# Designing a minibinder against a DUF1871 family protein

The target is a DUF1871 family protein from Acidobacteriaceae.

Target sequence: MDIRYPVMPKEESREVRRAIRKIFIEVWDPIGVMADPEWPRDEYDSYIGEVFELLVSNASTEELMDYLFEVVNERMGMSPPHGREDMKSTAEALKQLVVI

Starting binder sequence: GKNIRLMKRLVKILAERLAQLLRNVENGEPGDAVLKRTRRARDFFGRRLARYARAGLAAGESAEEIQALADRFDEIFEYYYNEIARLKRQQ

Modelled complex:
Amino acid sequence: MDIRYPVMPKEESREVRRAIRKIFIEVWDPIGVMADPEWPRDEYDSYIGEVFELLVSNASTEELMDYLFEVVNERMGMSPPHGREDMKSTAEALKQLVVI
Amino acid sequence: GKNIRLMKRLVKILAERLAQLLRNVENGEPGDAVLKRTRRARDFFGRRLARYARAGLAAGESAEEIQALADRFDEIFEYYYNEIARLKRQQ
């Protein structure tokens, strides 16, 4: 076993990823579709991996805001009206998650 | 079916987003920046539309209605893109 690997049990990693999805649905939802229960719950799943890595690396709230805004602005084309500061509540919720 | 309902919602979302972008250029936003955002929105929502169209066809939903929604999506994009480009030229 290589002692240089950061270790998080698979079950706990899955729980963190599910919590990220829940925050994306309930707090972030930049498209504004998640109030519709028929909308696919995996809409934002492609962004979970990077957020997970940022959390494991202890990224700041500001670094999380930068990533979330890059997604909204560059990948979704939803800025404006969404600005970087609109990502703060999502980033703060994400920072509350227990990783490691 | 479910996929056609999602496609209808995407078409409406595109129209609402592009109408907002048109208003942004009317209010003085730089037209080249707004056109870039318009293309990004088309690409983002278009990938979802294509995914739901394929899933709808695989589920046996009406191919005619799926095609009509894809055509409507393109018509909406072209209308707004051309209007935004026209206003950009007036800047």

All structures and effects on binding here are a model's plausible guesses, not measurements.

## 1. Arg5→Asp and Arg37→Lys

What happens with Arg5→Asp in the binder's first helix and Arg37→Lys in its second?

Prediction: The candidate ranks lower than the start, which remains the incumbent. Arg5 originally forms a salt bridge with target Glu38, while Arg37 touches target Ser79 and Pro80. Aspartate could repel Glu38, but the candidate cannot be placed reliably on the target, and neither change can be blamed alone.

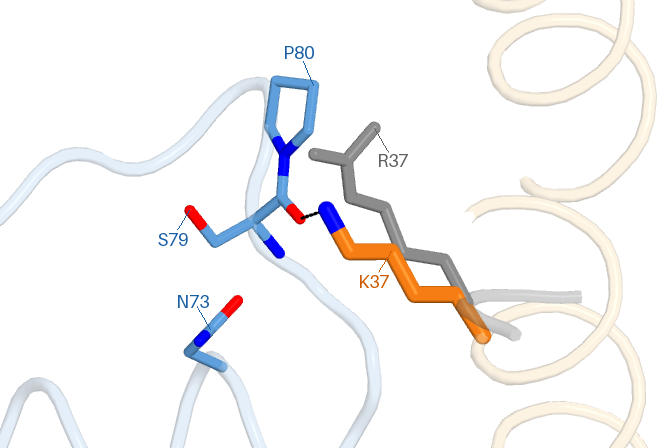
Arg37→Lys (old side chain gray, new orange) with target Asn73, Ser79 and Pro80 (blue). Here and below, any dashes link polar atoms that lie close in one sampled model; some don't hold up in repeat predictions, and the text doesn't count them.

## 2. Arg40→Asn

How does the second helix respond to Arg40→Asn?

Prediction: The change is expected to strengthen binding and is carried forward. Asparagine gives up packing and a salt bridge with target Glu74 but keeps the hydrogen bond to its backbone. Elsewhere, binder Ile13 gains contact with target Ile31, and binder Arg51 with target Asp42, so the shorter side chain may let the helices settle better.

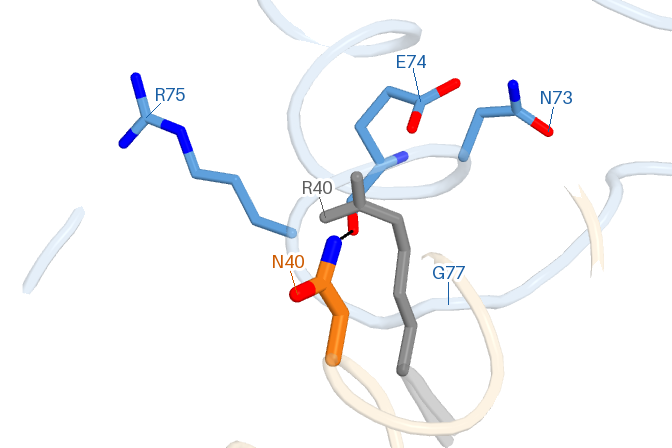
Arg40→Asn with target Asn73, Glu74, Arg75 and Gly77.

## 3. Lys36→Arg

Does Lys36→Arg, one helical turn away, make a difference?

Prediction: This candidate ranks higher and becomes the incumbent. Lysine only grazes target Glu74, whereas arginine forms a salt bridge with it, perhaps thanks to its longer reach and broader charged group.

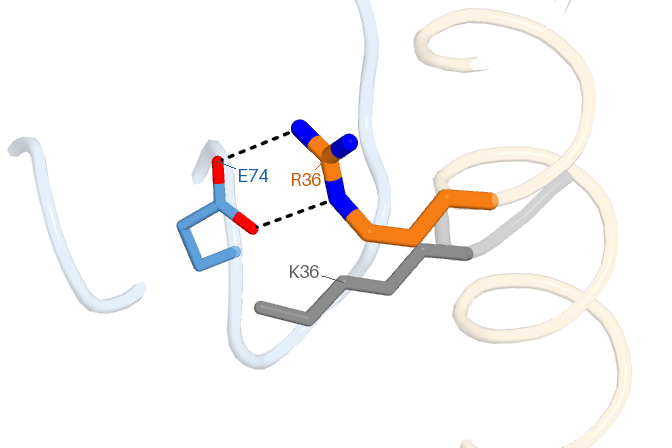
Lys36→Arg with target Glu74.

## 4. Arg5→Phe

What does an aromatic ring do in the first helix, with Arg5→Phe?

Prediction: Modelled binding weakens greatly. In the incumbent, Arg5 forms salt bridges with target Asp36 and Glu38; phenylalanine merely rests against Asp36. Binder Arg9 and Arg51 lose contacts too. This acidic loop appears to want a positive partner.

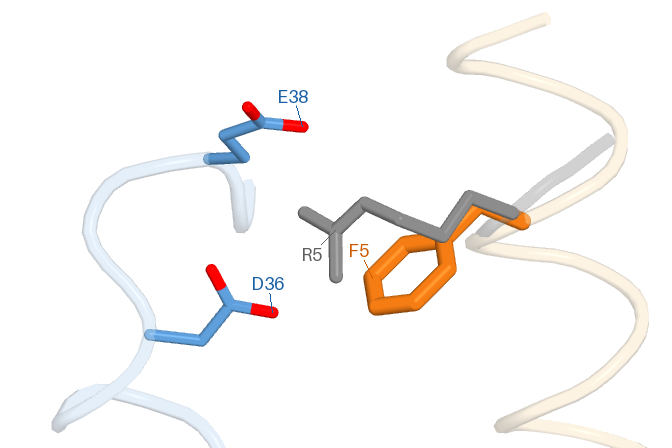
Arg5→Phe with target Asp36 and Glu38.

## 5. Glu29→His

What follows from Glu29→His, in a binder loop?

Prediction: The candidate ranks lower. Neither side chain touches the target consistently, so the contacts do not explain the result.

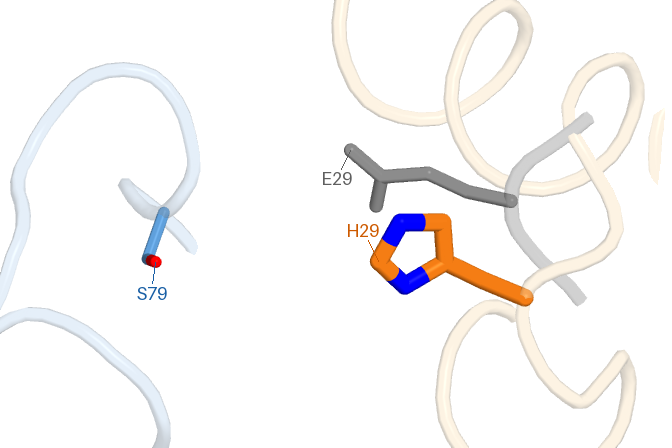
Glu29→His with target Ser79.

## 6. Tyr52→Phe

What if Tyr52→Phe removes a hydroxyl from the second helix?

Prediction: The change is computed to stabilize the complex greatly, and it is kept. Tyrosine lies against target Pro40 and hydrogen-bonds to target Glu43. Phenylalanine loses that bond but packs against both Trp39 and Pro40 of the target, suggesting that a snug nonpolar fit is worth more here.

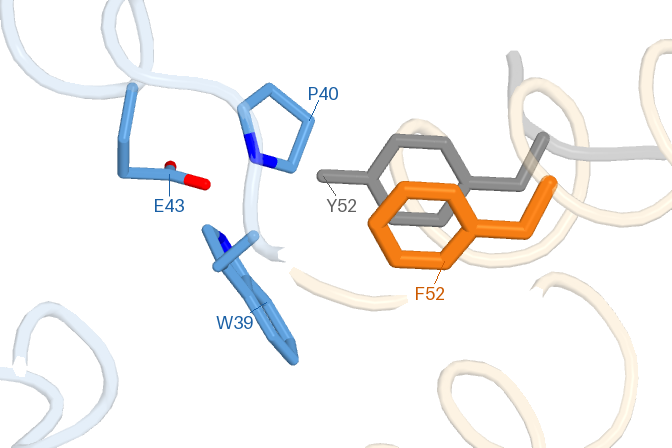
Tyr52→Phe with target Trp39, Pro40 and Glu43.

## 7. Leu10→Thr

How does the first helix take Leu10→Thr?

Prediction: The change looks harmless, but the incumbent stays. The smaller, more polar threonine scarcely reaches target Trp39, against which leucine packs. Other binder residues around that ring may make the loss tolerable.

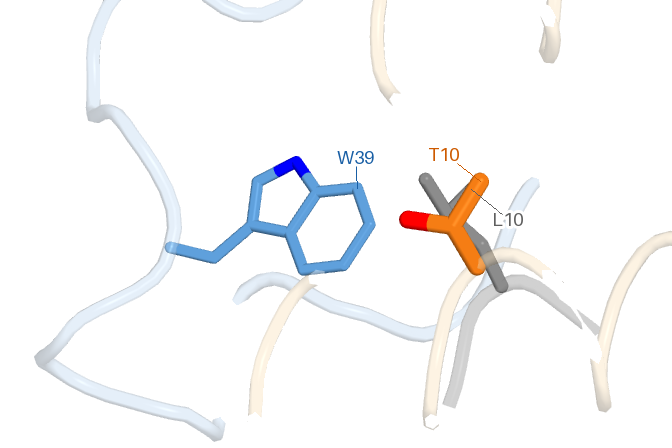
Leu10→Thr with target Trp39.

## 8. Phe44→Ala

What comes of trimming a second-helix side chain with Phe44→Ala?

Prediction: Binding is expected to weaken. The ring covers target Ile31 and Met76, while alanine only brushes target Arg75. Binder Asn40 and Arg48 gain contacts, but these apparently cannot make up for the lost hydrophobic packing.

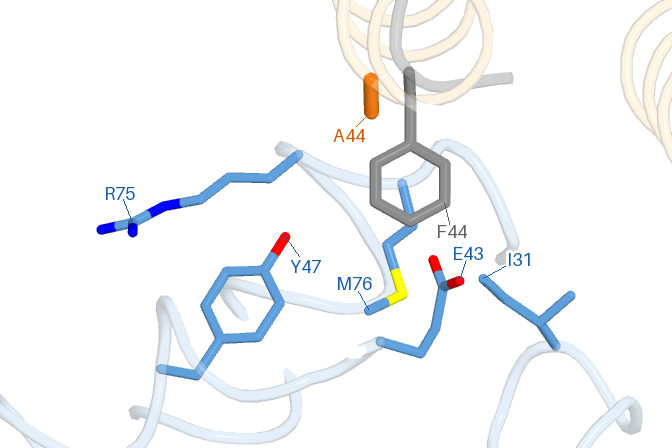
Phe44→Ala with target Ile31, Glu43, Tyr47, Arg75 and Met76.

## 9. Arg36→Lys

What if Arg36→Lys now restores the original residue?

Prediction: The ranking hardly moves, and arginine stays. The salt bridge to target Glu74 disappears without clear cost, so the advantage seen in candidate 3 may depend on context. Binder Arg37 also pairs with Glu74 in the incumbent and might compensate.

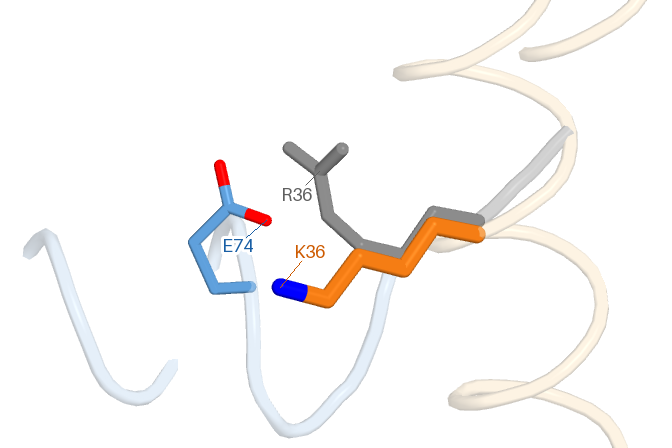
Arg36→Lys with target Glu74.

## 10. Asn24→Ile

How does a polar-to-nonpolar change, Asn24→Ile, fare in the first helix?

Prediction: It ranks about level and is not adopted. A hydrogen bond to target Ser79 gives way to packing against target Pro80, and binder Arg37 loses its salt bridge to target Glu74. Gains and losses may cancel.

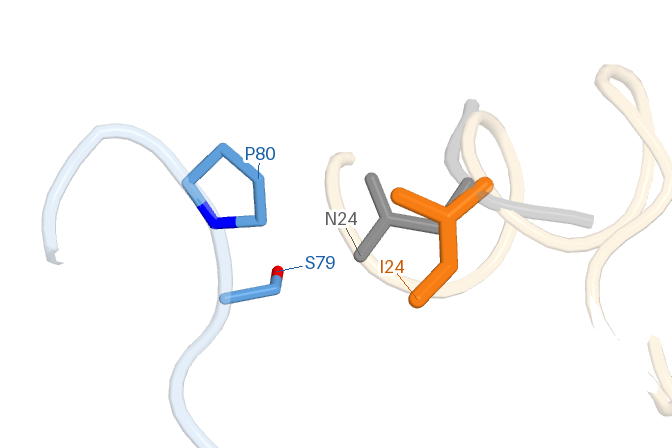
Asn24→Ile with target Ser79 and Pro80.

## 11. Arg9→Leu

And Arg9→Leu, earlier in the same helix?

Prediction: Computed binding is essentially unchanged, so Arg9 remains. Leucine keeps the packing against target Trp39 but loses a backbone hydrogen bond to Gly32, contact with Val33 and a salt bridge to Asp36. A well-connected residue is not necessarily indispensable.

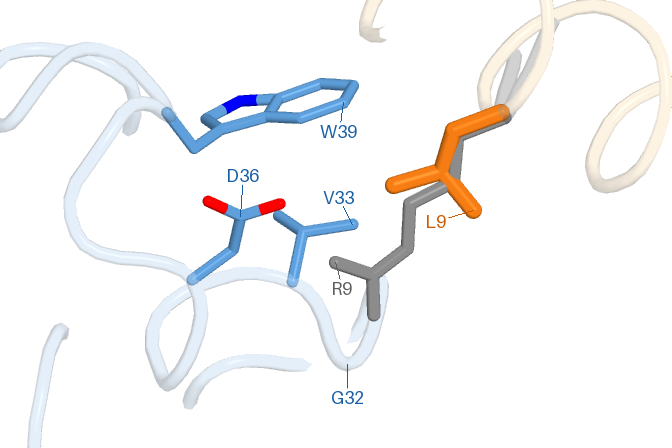
Arg9→Leu with target Gly32, Val33, Asp36 and Trp39.

## 12. Arg37→Ser and Arg48→Lys

What do Arg37→Ser and Arg48→Lys do together in the second helix?

Prediction: The pair is expected to destabilize the complex severely. Serine trades the salt bridge to target Glu74 for a hydrogen bond to the backbone of target Ser79, while lysine preserves the packing and salt bridge with target Glu43. Binder Arg5, Ile13 and Arg51 lose contacts as Arg17 and Phe45 gain them, suggesting a wider shift that cannot be assigned to either change.

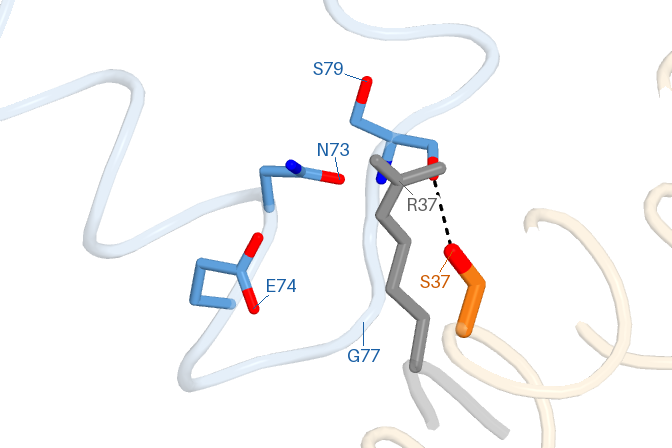
Arg37→Ser with target Asn73, Glu74, Gly77 and Ser79.

## 13. Asn40→Arg

How does the present incumbent respond to the reversal Asn40→Arg?

Prediction: The candidate ranks lower. Asparagine's hydrogen bond to the target's Glu74 backbone is lost, and arginine only skims Glu74 through Gly77. As in candidate 2, the compact polar residue seems to fit better.

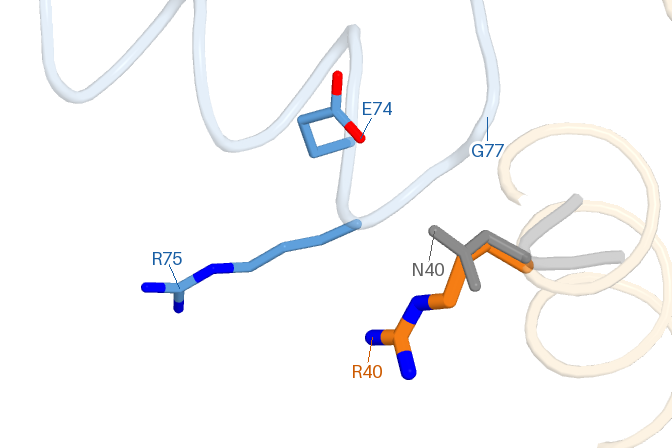
Asn40→Arg with target Glu74, Arg75 and Gly77.

## 14. Arg17→Ala and Leu21→Gln

What happens when the first helix carries both Arg17→Ala and Leu21→Gln?

Prediction: The pair is modelled as helpful, and both changes are carried forward. Alanine gives up arginine's packing against target Met78, which binder Phe45 now contacts. Glutamine hydrogen-bonds to the backbone of target Gly77, which leucine hardly reaches. An amide suits an accessible loop backbone, though either change could account for the gain.

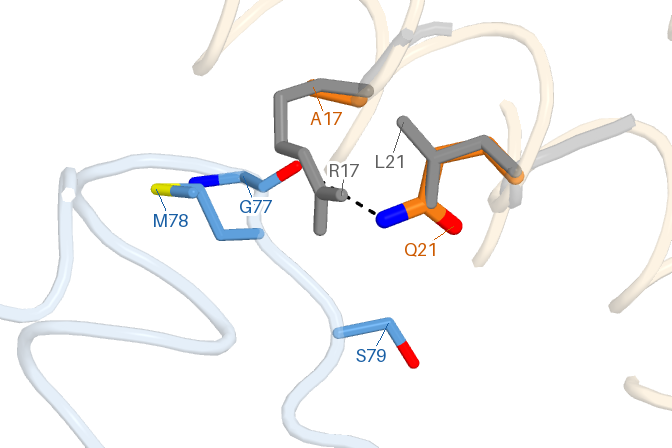
Leu21→Gln and Arg17→Ala with target Gly77, Met78 and Ser79.

## 15. Ile13→Lys

What if Ile13→Lys adds a charge to the first helix?

Prediction: The change appears harmless but is not kept. Lysine retains contact with target Ile31, hydrogen-bonds to its backbone and reaches target Val33, while binder Arg9 and Phe45 lose contacts. Its hydrocarbon stem probably stands in for isoleucine.

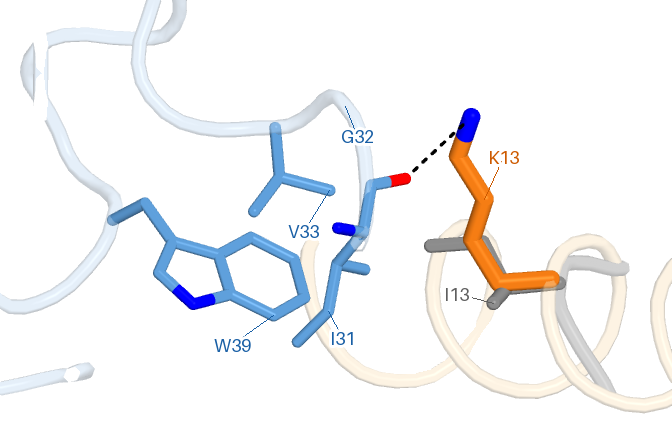
Ile13→Lys with target Ile31, Gly32, Val33 and Trp39.

## 16. Arg51→Lys

Does it matter if the second helix carries Arg51→Lys?

Prediction: The candidate roughly ties with the incumbent, which stays. Arginine leans on target Pro40 and pairs with target Asp42; lysine is only marginally in touch with either. Those contacts seem dispensable, at least while the positive charge remains.

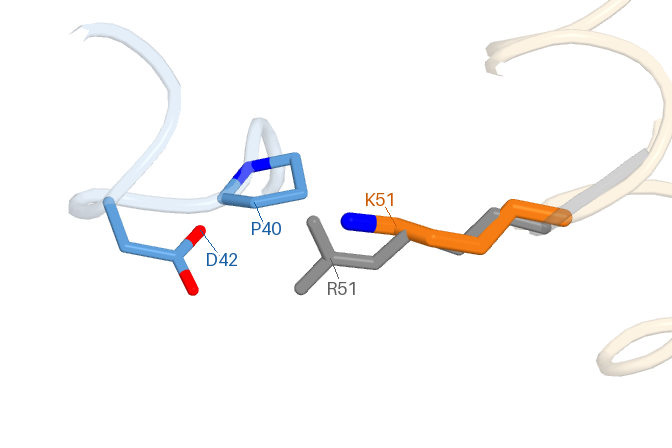
Arg51→Lys with target Pro40 and Asp42.

## 17. Gln21→Tyr

How does the first helix fare with Gln21→Tyr?

Prediction: Binding is computed to weaken sharply. Tyrosine still hydrogen-bonds to the target's Gly77 backbone and adds packing against Pro80. However, binder Ile13, Asn24 and Arg37 lose interactions with target Ile31, Ser79 and Glu74, respectively. The bulky ring may push the binder out of position.

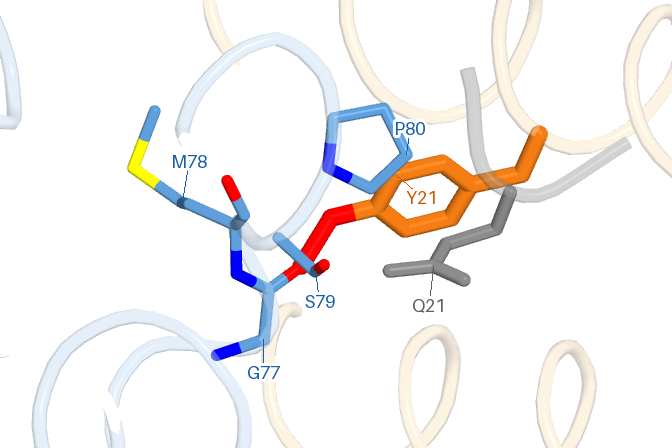
Gln21→Tyr with target Gly77, Met78, Ser79 and Pro80.

## 18. Arg36→Glu and Asn40→Arg

What results from combining Arg36→Glu and Asn40→Arg in the second helix?

Prediction: The candidate ranks below the incumbent. Position 36 loses its salt bridge to target Glu74, and position 40 its hydrogen bond to that residue's backbone. Charge repulsion may contribute, but Asn40→Arg is already predicted to be harmful alone, so glutamate's share is unclear.

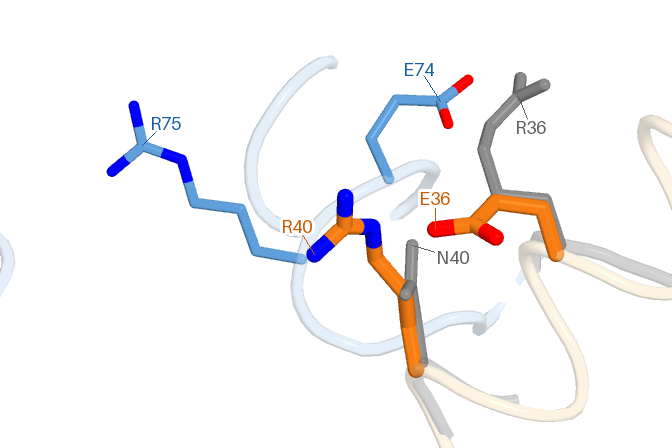
Asn40→Arg and Arg36→Glu with target Glu74 and Arg75.

## What this target wants from a binder

Candidate 14 is the best overall. It carries Arg17→Ala, Leu21→Gln, Lys36→Arg, Arg40→Asn and Tyr52→Phe, ranks far above the start and has a confidently predicted interface.

Final binder sequence: GKNIRLMKRLVKILAEALAQQLRNVENGEPGDAVLRRTRNARDFFGRRLARFARAGLAAGESAEEIQALADRFDEIFEYYYNEIARLKRQQ

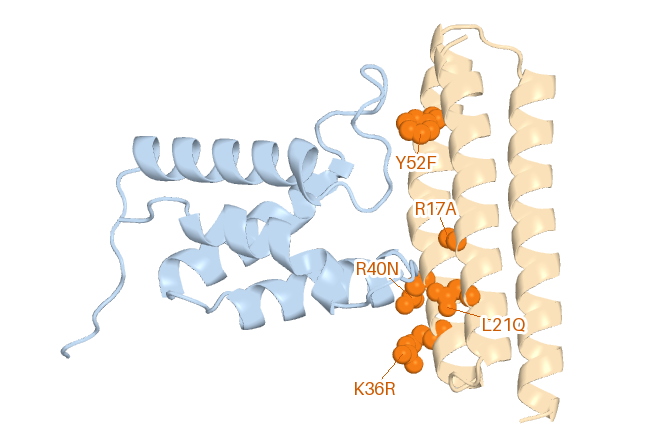
The final complex, with the target pale blue, the binder pale orange and side chains that differ from the start as orange spheres.

The predictions favor a nonpolar center: binder Phe44 and Phe45 against target Ile31, Met76 and Met78, and binder Phe52 against target Trp39 and Pro40. Around it, they favor positive side chains facing the target's acids, most clearly binder Arg5 beside Asp36 and Glu38. Binder Arg36 and Arg37 pair with target Glu74, and Arg48 with target Glu43, though their individual worth is less certain. Along the target backbone at Glu74 and Gly77, the preferred partners are the modest amides of binder Asn40 and Gln21.

Binder positions 9, 10, 13, 24 and 51 tolerate the replacements tried. The predictions argue against phenylalanine at 5, tyrosine at 21 or 52, histidine at 29, arginine at 40, alanine at 44, and serine at 37 combined with lysine at 48. They favor a good fit across the whole interface over an extra contact at any single position.